Side-chain replacements in a nanobody against a MoaD/ThiS family protein

The target, a MoaD/ThiS family protein from a Deltaproteobacteria bacterium: MAIKIKALQPLSEKIGGNKLEMDWSGGTLGDLLSSLIKKNGPELEKELTGEDGSFAYLVSINGKVKRDISAPIQDGDEIFFFTPLGGG

The starting nanobody: QVQLQESGGGLVQSGGSLRLSCAASRNTSSINSFGWYRQAPGNQRELVASIAMDVIPRYVDSVKGRFTISRDIAENTVYLQMNSLNPEDTAVYYCKGIDQGEYENYHYWGKGTQVTVSS

This is the structural model for those sequences.
């Protein structure tokens, strides 16, 4: 069972690439974040948080934006981490 | 309108512990990140600890190893466990909730709870 993770710089540097495939045994968006942080360490923790304590990224699952930590992630899902105004 | 209510402040001797709680007014709140701030007399309000997406805690250096932030999703409540308190931790502690929007975040503040640490 696997999922695909997409990101752009600078986040992609912290998780190991712009496009990744990751083994997935089921769980939520929160479980995914926990797994990524465990795998990649404190530099990822810092990257994922804004100065105000917020989560620094928007997340889409199969093209739909999800803000809820409990959103389910299933086999074959594509997860994209992005910011709302990349080009300005 | 989301309301945040802090509790658990009080007077404690140096070396003691307190647990602060911050309850959001609605079970279905879209707030996905929380922070604890503090303001001592004569100082600006400063971030103490935050938890983003319920899984990403951050702490300022002066409280690392002593304070722990956590979230109880079922109770819609955020906690700050404060151990090894010293007089320099004396302040009004504020809870902040952050509702992540597509274009901008929305911020909500509690009214604060006083923590006083005697020597």
């Amino acid at each position: 069972m696997a999922i695909k993770i997409k990101a752009l710089q600078p986040l992609s540097e912290k998780i190991g690439g712009n496009k990744l495939e990751m083994d997935w045994s089921g769980g939520t968006l929160g479980d995914l974040l926990s797994s990524l942080i465990k795998k990649n360490g404190p530099e990822l923790e810092k990257e994922l948080t804004g100065e105000d304590g917020s989560f620094a990224y928007l997340v889409s699952i199969n093209g739909k934006v999800k803000r809820d930590i409990s959103a389910p992630i299933q086999d074959g899902d594509e997860i994209f981490f992005f910011t709302p105004l990349g080009g300005g | 309108q989301v309301q945040l209510q802090e509790s658990g402040g009080g007077l404690v001797q140096s070396g003691g512990s307190l647990r602060l709680s911050c309850a959001a007014s609605r079970n279905t709140s879209s707030i996905n990140s929380f922070g604890w701030y503090r303001q001592a007399p004569g100082n600006q309000r400063e971030l103490v600890a935050s938890i983003a997406m319920d899984v990403i805690p951050r702490y300022v250096d002066s409280v690392k190893g002593r304070f722990t932030i956590s979230r109880d999703i079922a109770e819609n409540t955020v906690y700050l466990q404060m151990n090894s308190l010293n007089p320099e931790d004396t302040a009004v502690y504020y809870c902040k909730g952050i509702d992540q929007g597509e274009y901008e975040n929305y911020h909500y503040w509690g009214k604060g709870t006083q923590v006083t640490v005697s020597s």

The site centred on the target's T49 to Y57 loop, with helical residues such as L29, L33 and I37, the strand residue L58 and the loop around R67 and I69. The binder's CDR2 lay against the nonpolar side chains around target F55, while CDR1 and CDR3 hydrogen-bonded to the central loop's backbone. Numbering is sequential along each chain and follows no antibody scheme. All structures and outcomes here were computed, not measured. Each design was built on and compared with the best so far, called the parent.

1. With S to A at position 50, A to L at 52 and M to W at 53, the binder was predicted to bind less readily. Binder S50 had rested on target G53, A52 on F55, and M53 among L29, L33, F55 and I69. No reliable pose emerged, but the larger side chains may have crowded F55.

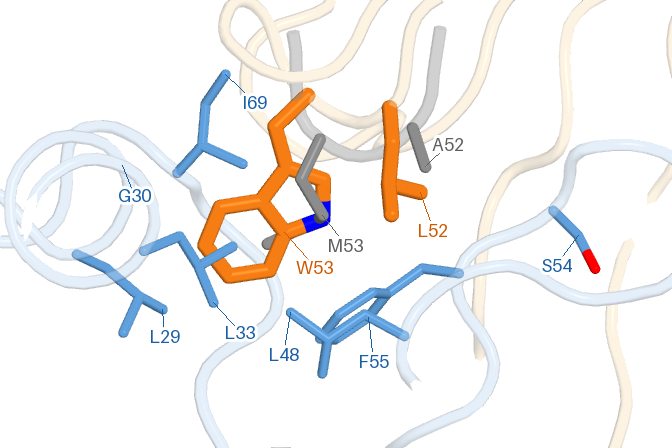
Binder M53 to W and A52 to L, old side chains gray and new orange, with target L29, L33, F55 and I69 in blue. Throughout, dashed lines are the polar contacts of just the one model drawn; some don't hold up in repeat predictions, and the text doesn't count them.

2. Replacing M with L at position 53 and D with E at 54 sent predicted affinity sharply down. Both original residues had contacted target I69. The new arrangement was uncertain, though branched leucine might fit that nonpolar patch less well than flexible methionine.

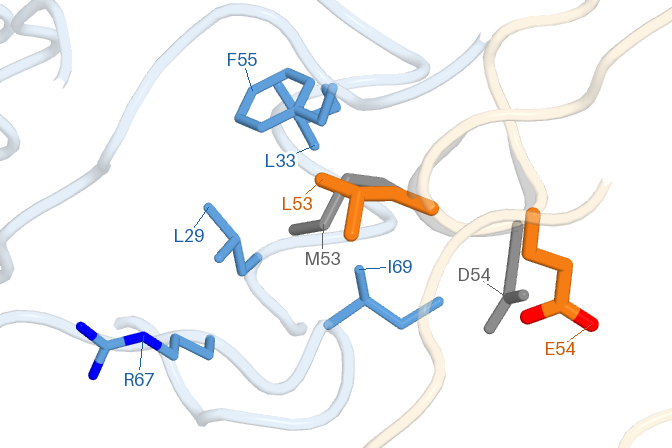
Binder M53 to L and D54 to E, beside target L33, F55 and I69.

3. Our calculations indicated that I to K at position 56 strongly disfavored complex formation. The isoleucine had nestled against target I37, E45, L48, T49 and F55. Lysine could not be placed reliably; burying its charge probably cost more than nearby E45 could repay.

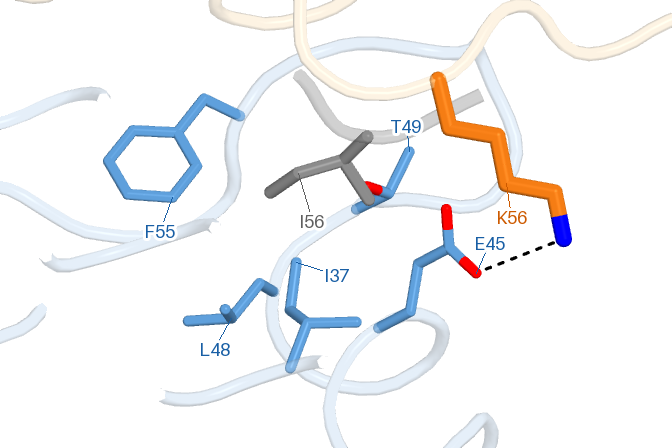
Binder I56 to K, among target I37, E45, L48 and F55.

4. Upon changing S to V at position 30, R to M at 58 and G to Q at 101, the complex was expected to form less readily. Binder R58 had hydrogen-bonded to target T49, while the other two only grazed the target. Losing that bond was a plausible cause, unconfirmed without a dependable structure.

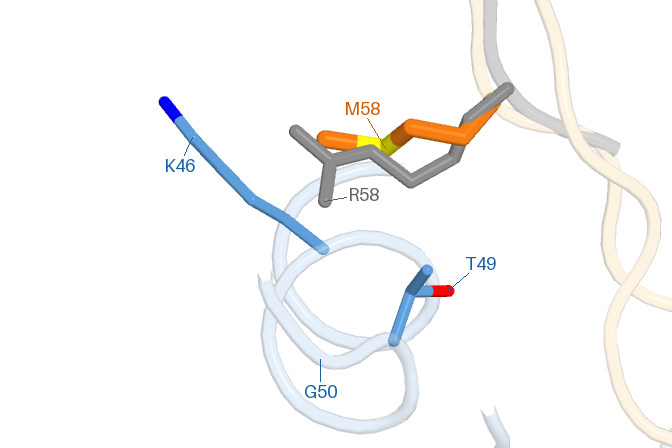
Binder R58 to M, near target K46, T49 and G50.

5. The takeaway for S to E at position 33 and E to D at 102 was that predicted binding deteriorated greatly. Binder S33 had touched target S54 and bonded to the F55 backbone, whereas E102 was peripheral. The pose was unresolved, but glutamate was perhaps too large and too negative for a loop carrying target D52.

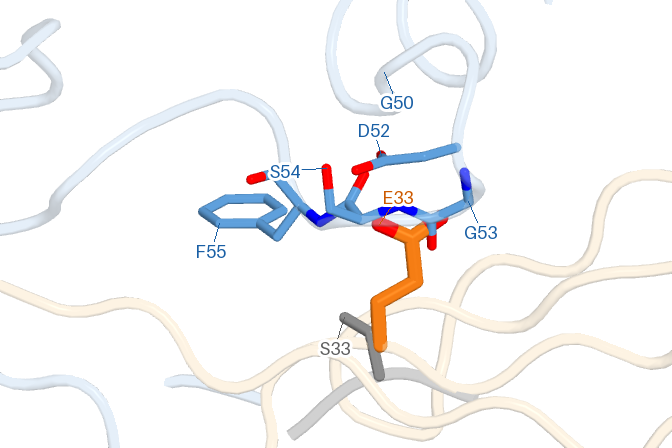
Binder S33 to E, overlaid on the parent's pose near target D52, S54 and F55.

6. Against the parent, S to Y at position 30, S to H at 50 and V to N at 55 was computed to be far worse. Binder S30 had brushed target R67, S50 had met G53, and V55 had leaned on L33. With no trustworthy pose, added bulk and a polar amide beside leucine both remained suspects.

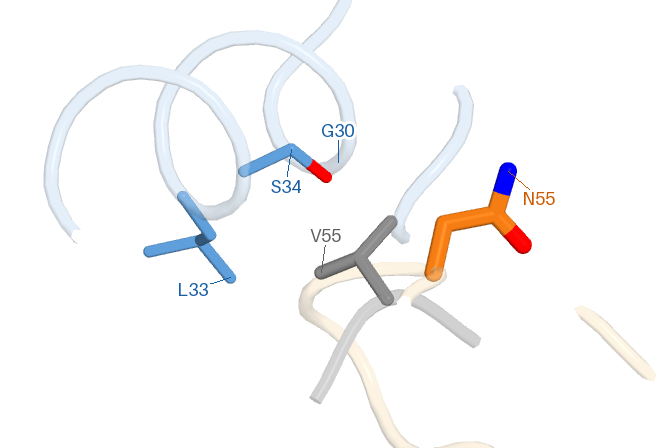
Binder V55 to N, beside target G30, L33 and S34.

7. With R to S at position 58 and N to Y at 105, the binder was predicted to bind much less readily. Serine was probably too short to keep arginine's bond to target T49, and tyrosine added bulk near target D52 and S54. The new contacts could not be established.

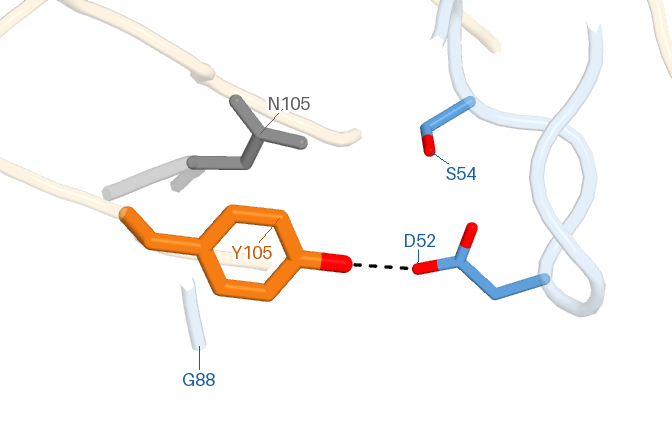
Binder N105 to Y, near target D52 and S54.

8. Changing N to L at position 105 alone lowered predicted affinity. The asparagine had only skimmed target D52 and S54, and the variant had no settled pose, so the contacts did not explain the loss.

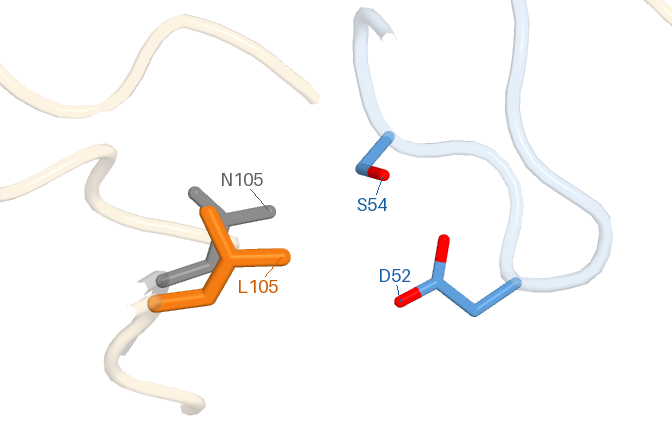
Binder N105 to L, near target D52 and S54.

9. Our calculations indicated that D to R at position 54 and K to P at 96 strongly disfavored the complex. Binder D54 had rested on target I69, and K96 had hydrogen-bonded to the target's D52 backbone. Proline cannot donate that bond and may have distorted the base of CDR3, although no reliable model showed this.

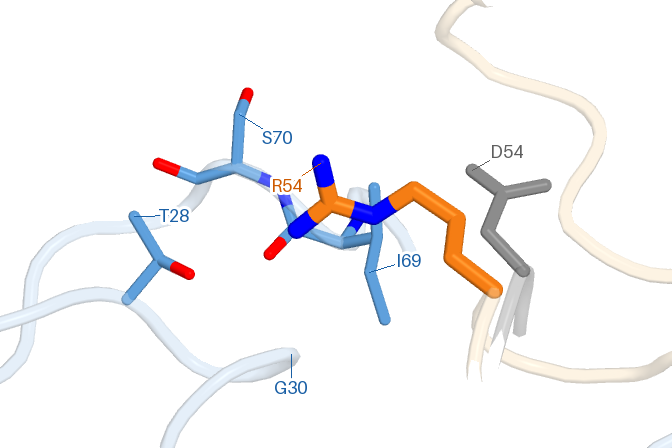
Binder D54 to R, overlaid on the parent's pose near target I69 and S70.

10. Upon changing N to G at position 32 and I to Y at 98, the complex was expected to form less readily. Binder N32 had lightly touched target R67, and I98 had lain against D52 and S54. The new geometry was uncertain; a looser CDR1 or an oversized ring could have been responsible.

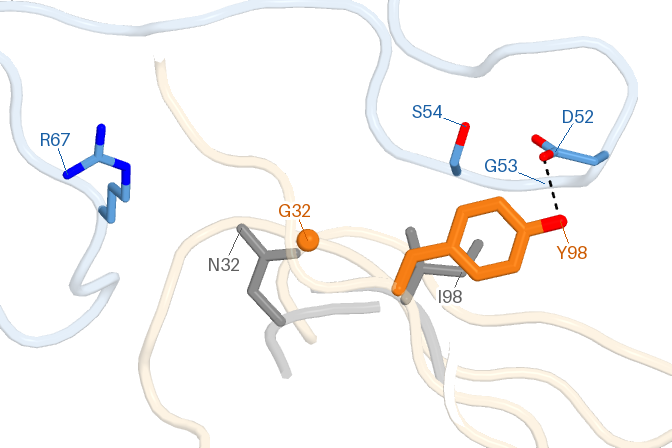
Binder I98 to Y and N32 to G, with target D52, S54 and R67.

11. For S to D at position 29 and E to I at 102, predicted binding improved. Binder position 29, previously without steady contact, now brushed target R67 and D68. Binder I102 packed against target L58, which glutamate had only grazed. A nonpolar partner plausibly suited that leucine, but neither replacement was tested alone. Both were carried forward.

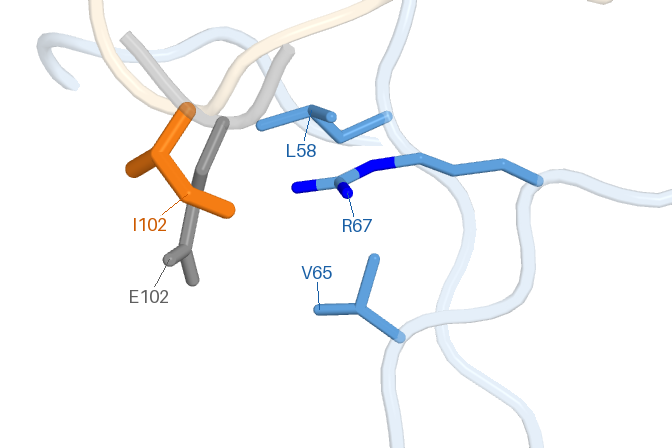
Binder E102 to I, beside target L58, V65 and R67.

12. Against this new parent, Q to T at position 100 was computed to be far worse. The glutamine had bonded to the target's Y57 backbone, packed against L58 and bonded through its own backbone to R67. Threonine yielded no convincing pose and probably lacked the reach to Y57.

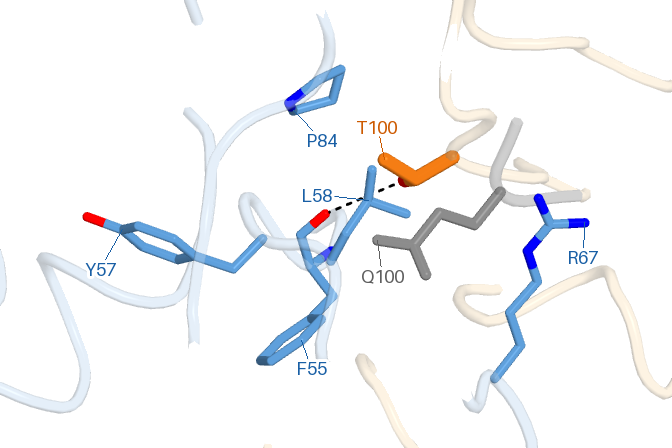
Binder Q100 to T, with target Y57, L58 and R67.

13. With A to T at position 52, the binder was predicted to bind more readily. Threonine kept alanine's contact with target F55, added packing on T49 and G53, and hydrogen-bonded to the G53 backbone. Binder S33 lost its contacts with target S54 and F55, and S50 left G53, while binder V55, I73 and Q100 gained packing. A small side chain able to both pack and bond apparently suited this loop, and it was kept.

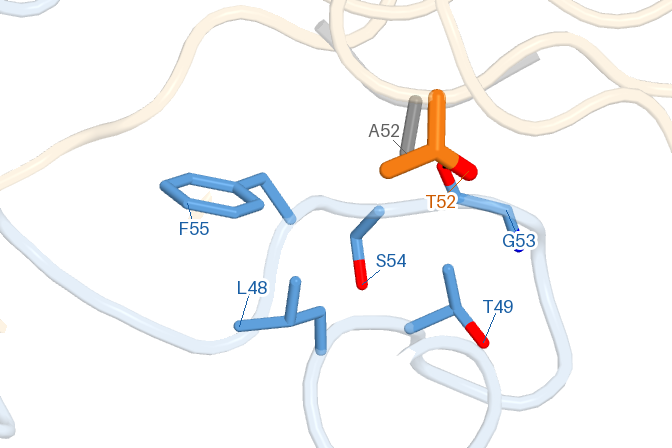
Binder A52 to T, against target T49, G53 and F55.

14. Changing D to G at position 54 and Q to T at 100 brought predicted affinity down. Glycine nearly lost touch with target I69. Threonine still met target L58 but lost glutamine's hydrogen bonds to F55, Y57 and R67. A new salt bridge from binder D99 to target R67, and a bond from binder S33 to target G53, apparently did not compensate.

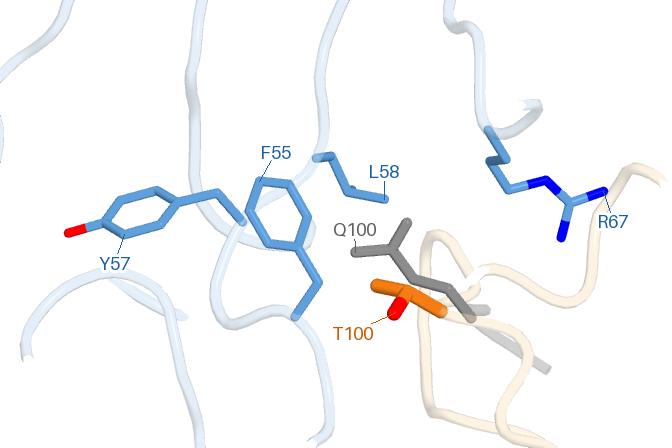
Binder Q100 to T, with target F55, Y57, L58 and R67.

15. Our calculations indicated that S to D at position 30, N to Q at 32 and P to L at 57 favored complex formation. Binder Q32 kept asparagine's bond to the target's R67 backbone and also reached F55. Binder D30 traded packing on target R67 for a potentially repulsive approach to D68, and position 57 made no steady contact before or after. Binder D29 gained packing and hydrogen bonds with target I69, while CDR2 shed some packing. The CDR1 gains may have prevailed, but credit could not be divided. All three replacements were kept.

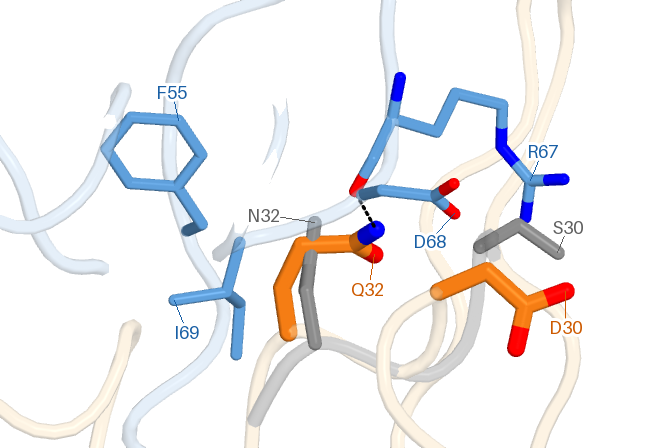
Binder N32 to Q and S30 to D, with target F55, R67, D68 and I69.

16. Upon changing D to H at position 30, Q to M at 100 and Y to F at 103, the complex was expected to form far less readily. Histidine removed the like-charge pairing with target D68, and phenylalanine lost a faint contact with target L85. Methionine packed against target F55, Y57, L58 and P84 but forfeited the bonds to the F55 and Y57 backbone. That seemed the likeliest cost, although binder D29 also lost packing.

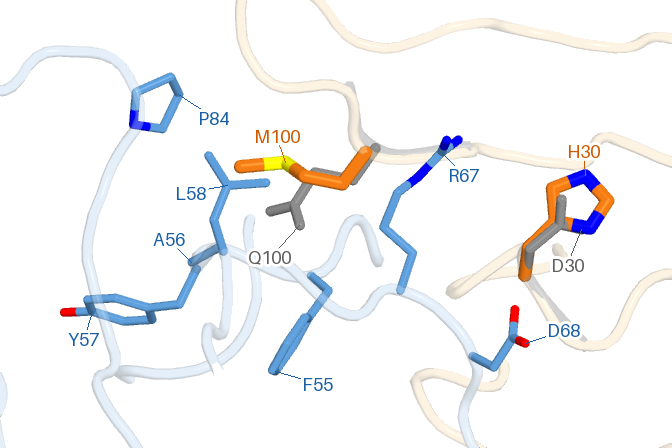
Binder Q100 to M and D30 to H, with target F55, Y57, L58 and D68.

17. For S to V at position 33, V to Y at 55 and I to V at 56, predicted binding deteriorated sharply. Binder S33 had bonded to the target's G53 backbone, V55 had touched S34, and I56 had packed around I37 and L48. Without a credible pose, the lost hydroxyl, added ring and shortened side chain were all possible causes.

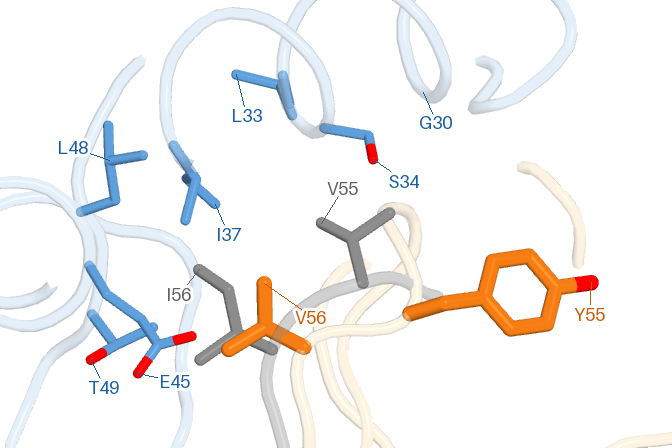
Binder I56 to V and V55 to Y, overlaid on the parent's pose near target S34, I37 and L48.

18. Against the parent, S to R at position 33 was computed to be far worse. The serine had bonded to the target's G53 backbone, and arginine could not be positioned with confidence. Since designs carrying glutamate or valine here also fared badly, size and the hydroxyl probably mattered more than charge.

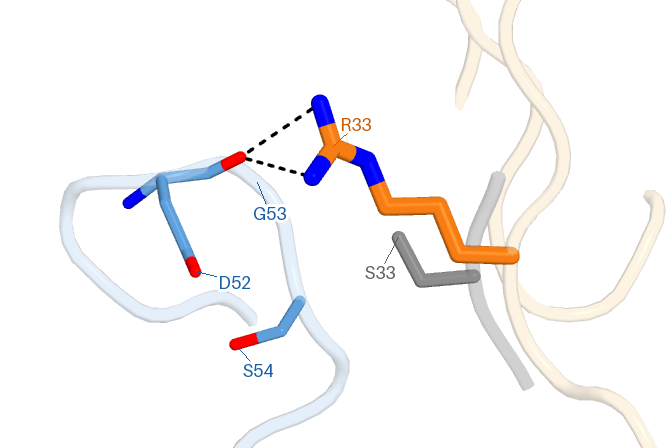
Binder S33 to R, beside target D52, G53 and S54.

Design 15 was the best overall, with a confidently modelled interface and far better predicted binding than the start. It carried the new residues D29, D30, Q32, T52, L57 and I102.

Its sequence: QVQLQESGGGLVQSGGSLRLSCAASRNTDDIQSFGWYRQAPGNQRELVASITMDVILRYVDSVKGRFTISRDIAENTVYLQMNSLNPEDTAVYYCKGIDQGIYENYHYWGKGTQVTVSS

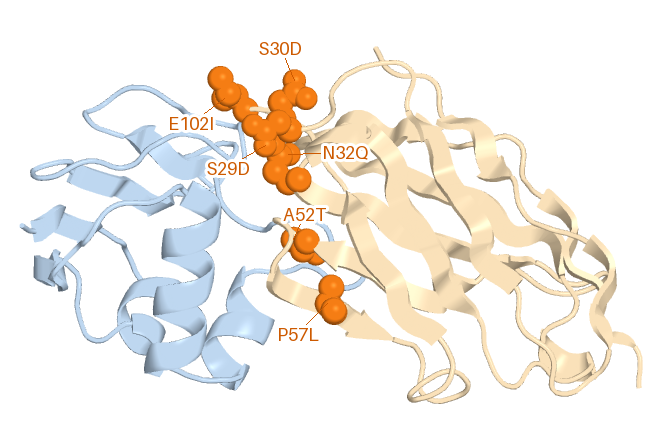
The final complex, with the target pale blue, the binder pale orange and the replaced side chains as orange spheres.

For this target, the predictions favored nonpolar packing beside hydrogen bonds to loop backbone. Binder M53 covered target L29, L33, F55 and I69, and binder I56 covered I37 and L48. The central loop appeared to want small hydroxyl side chains at binder positions 33 and 52 for target G53, a long donor such as arginine at 58 for T49 and G50, and glutamine at 100 for the F55 and Y57 backbone.

Around that core, the favored design used binder D29 against target I69 and S70, Q32 against F55 and R67, I98 against D52 and S54, and D99 in a salt bridge with R67, though none was tested alone. Binder D30, L57 and I102 likewise arrived in combination, and D30's closeness to target D68 need not be copied.

The predictions argued most directly against lysine at binder position 56, arginine at 33, threonine at 100 and, less strongly, leucine at 105. From combined replacements, they also cautioned against giving up M53, R58 or K96, or trading the hydrogen bonds of Q100 for nonpolar packing.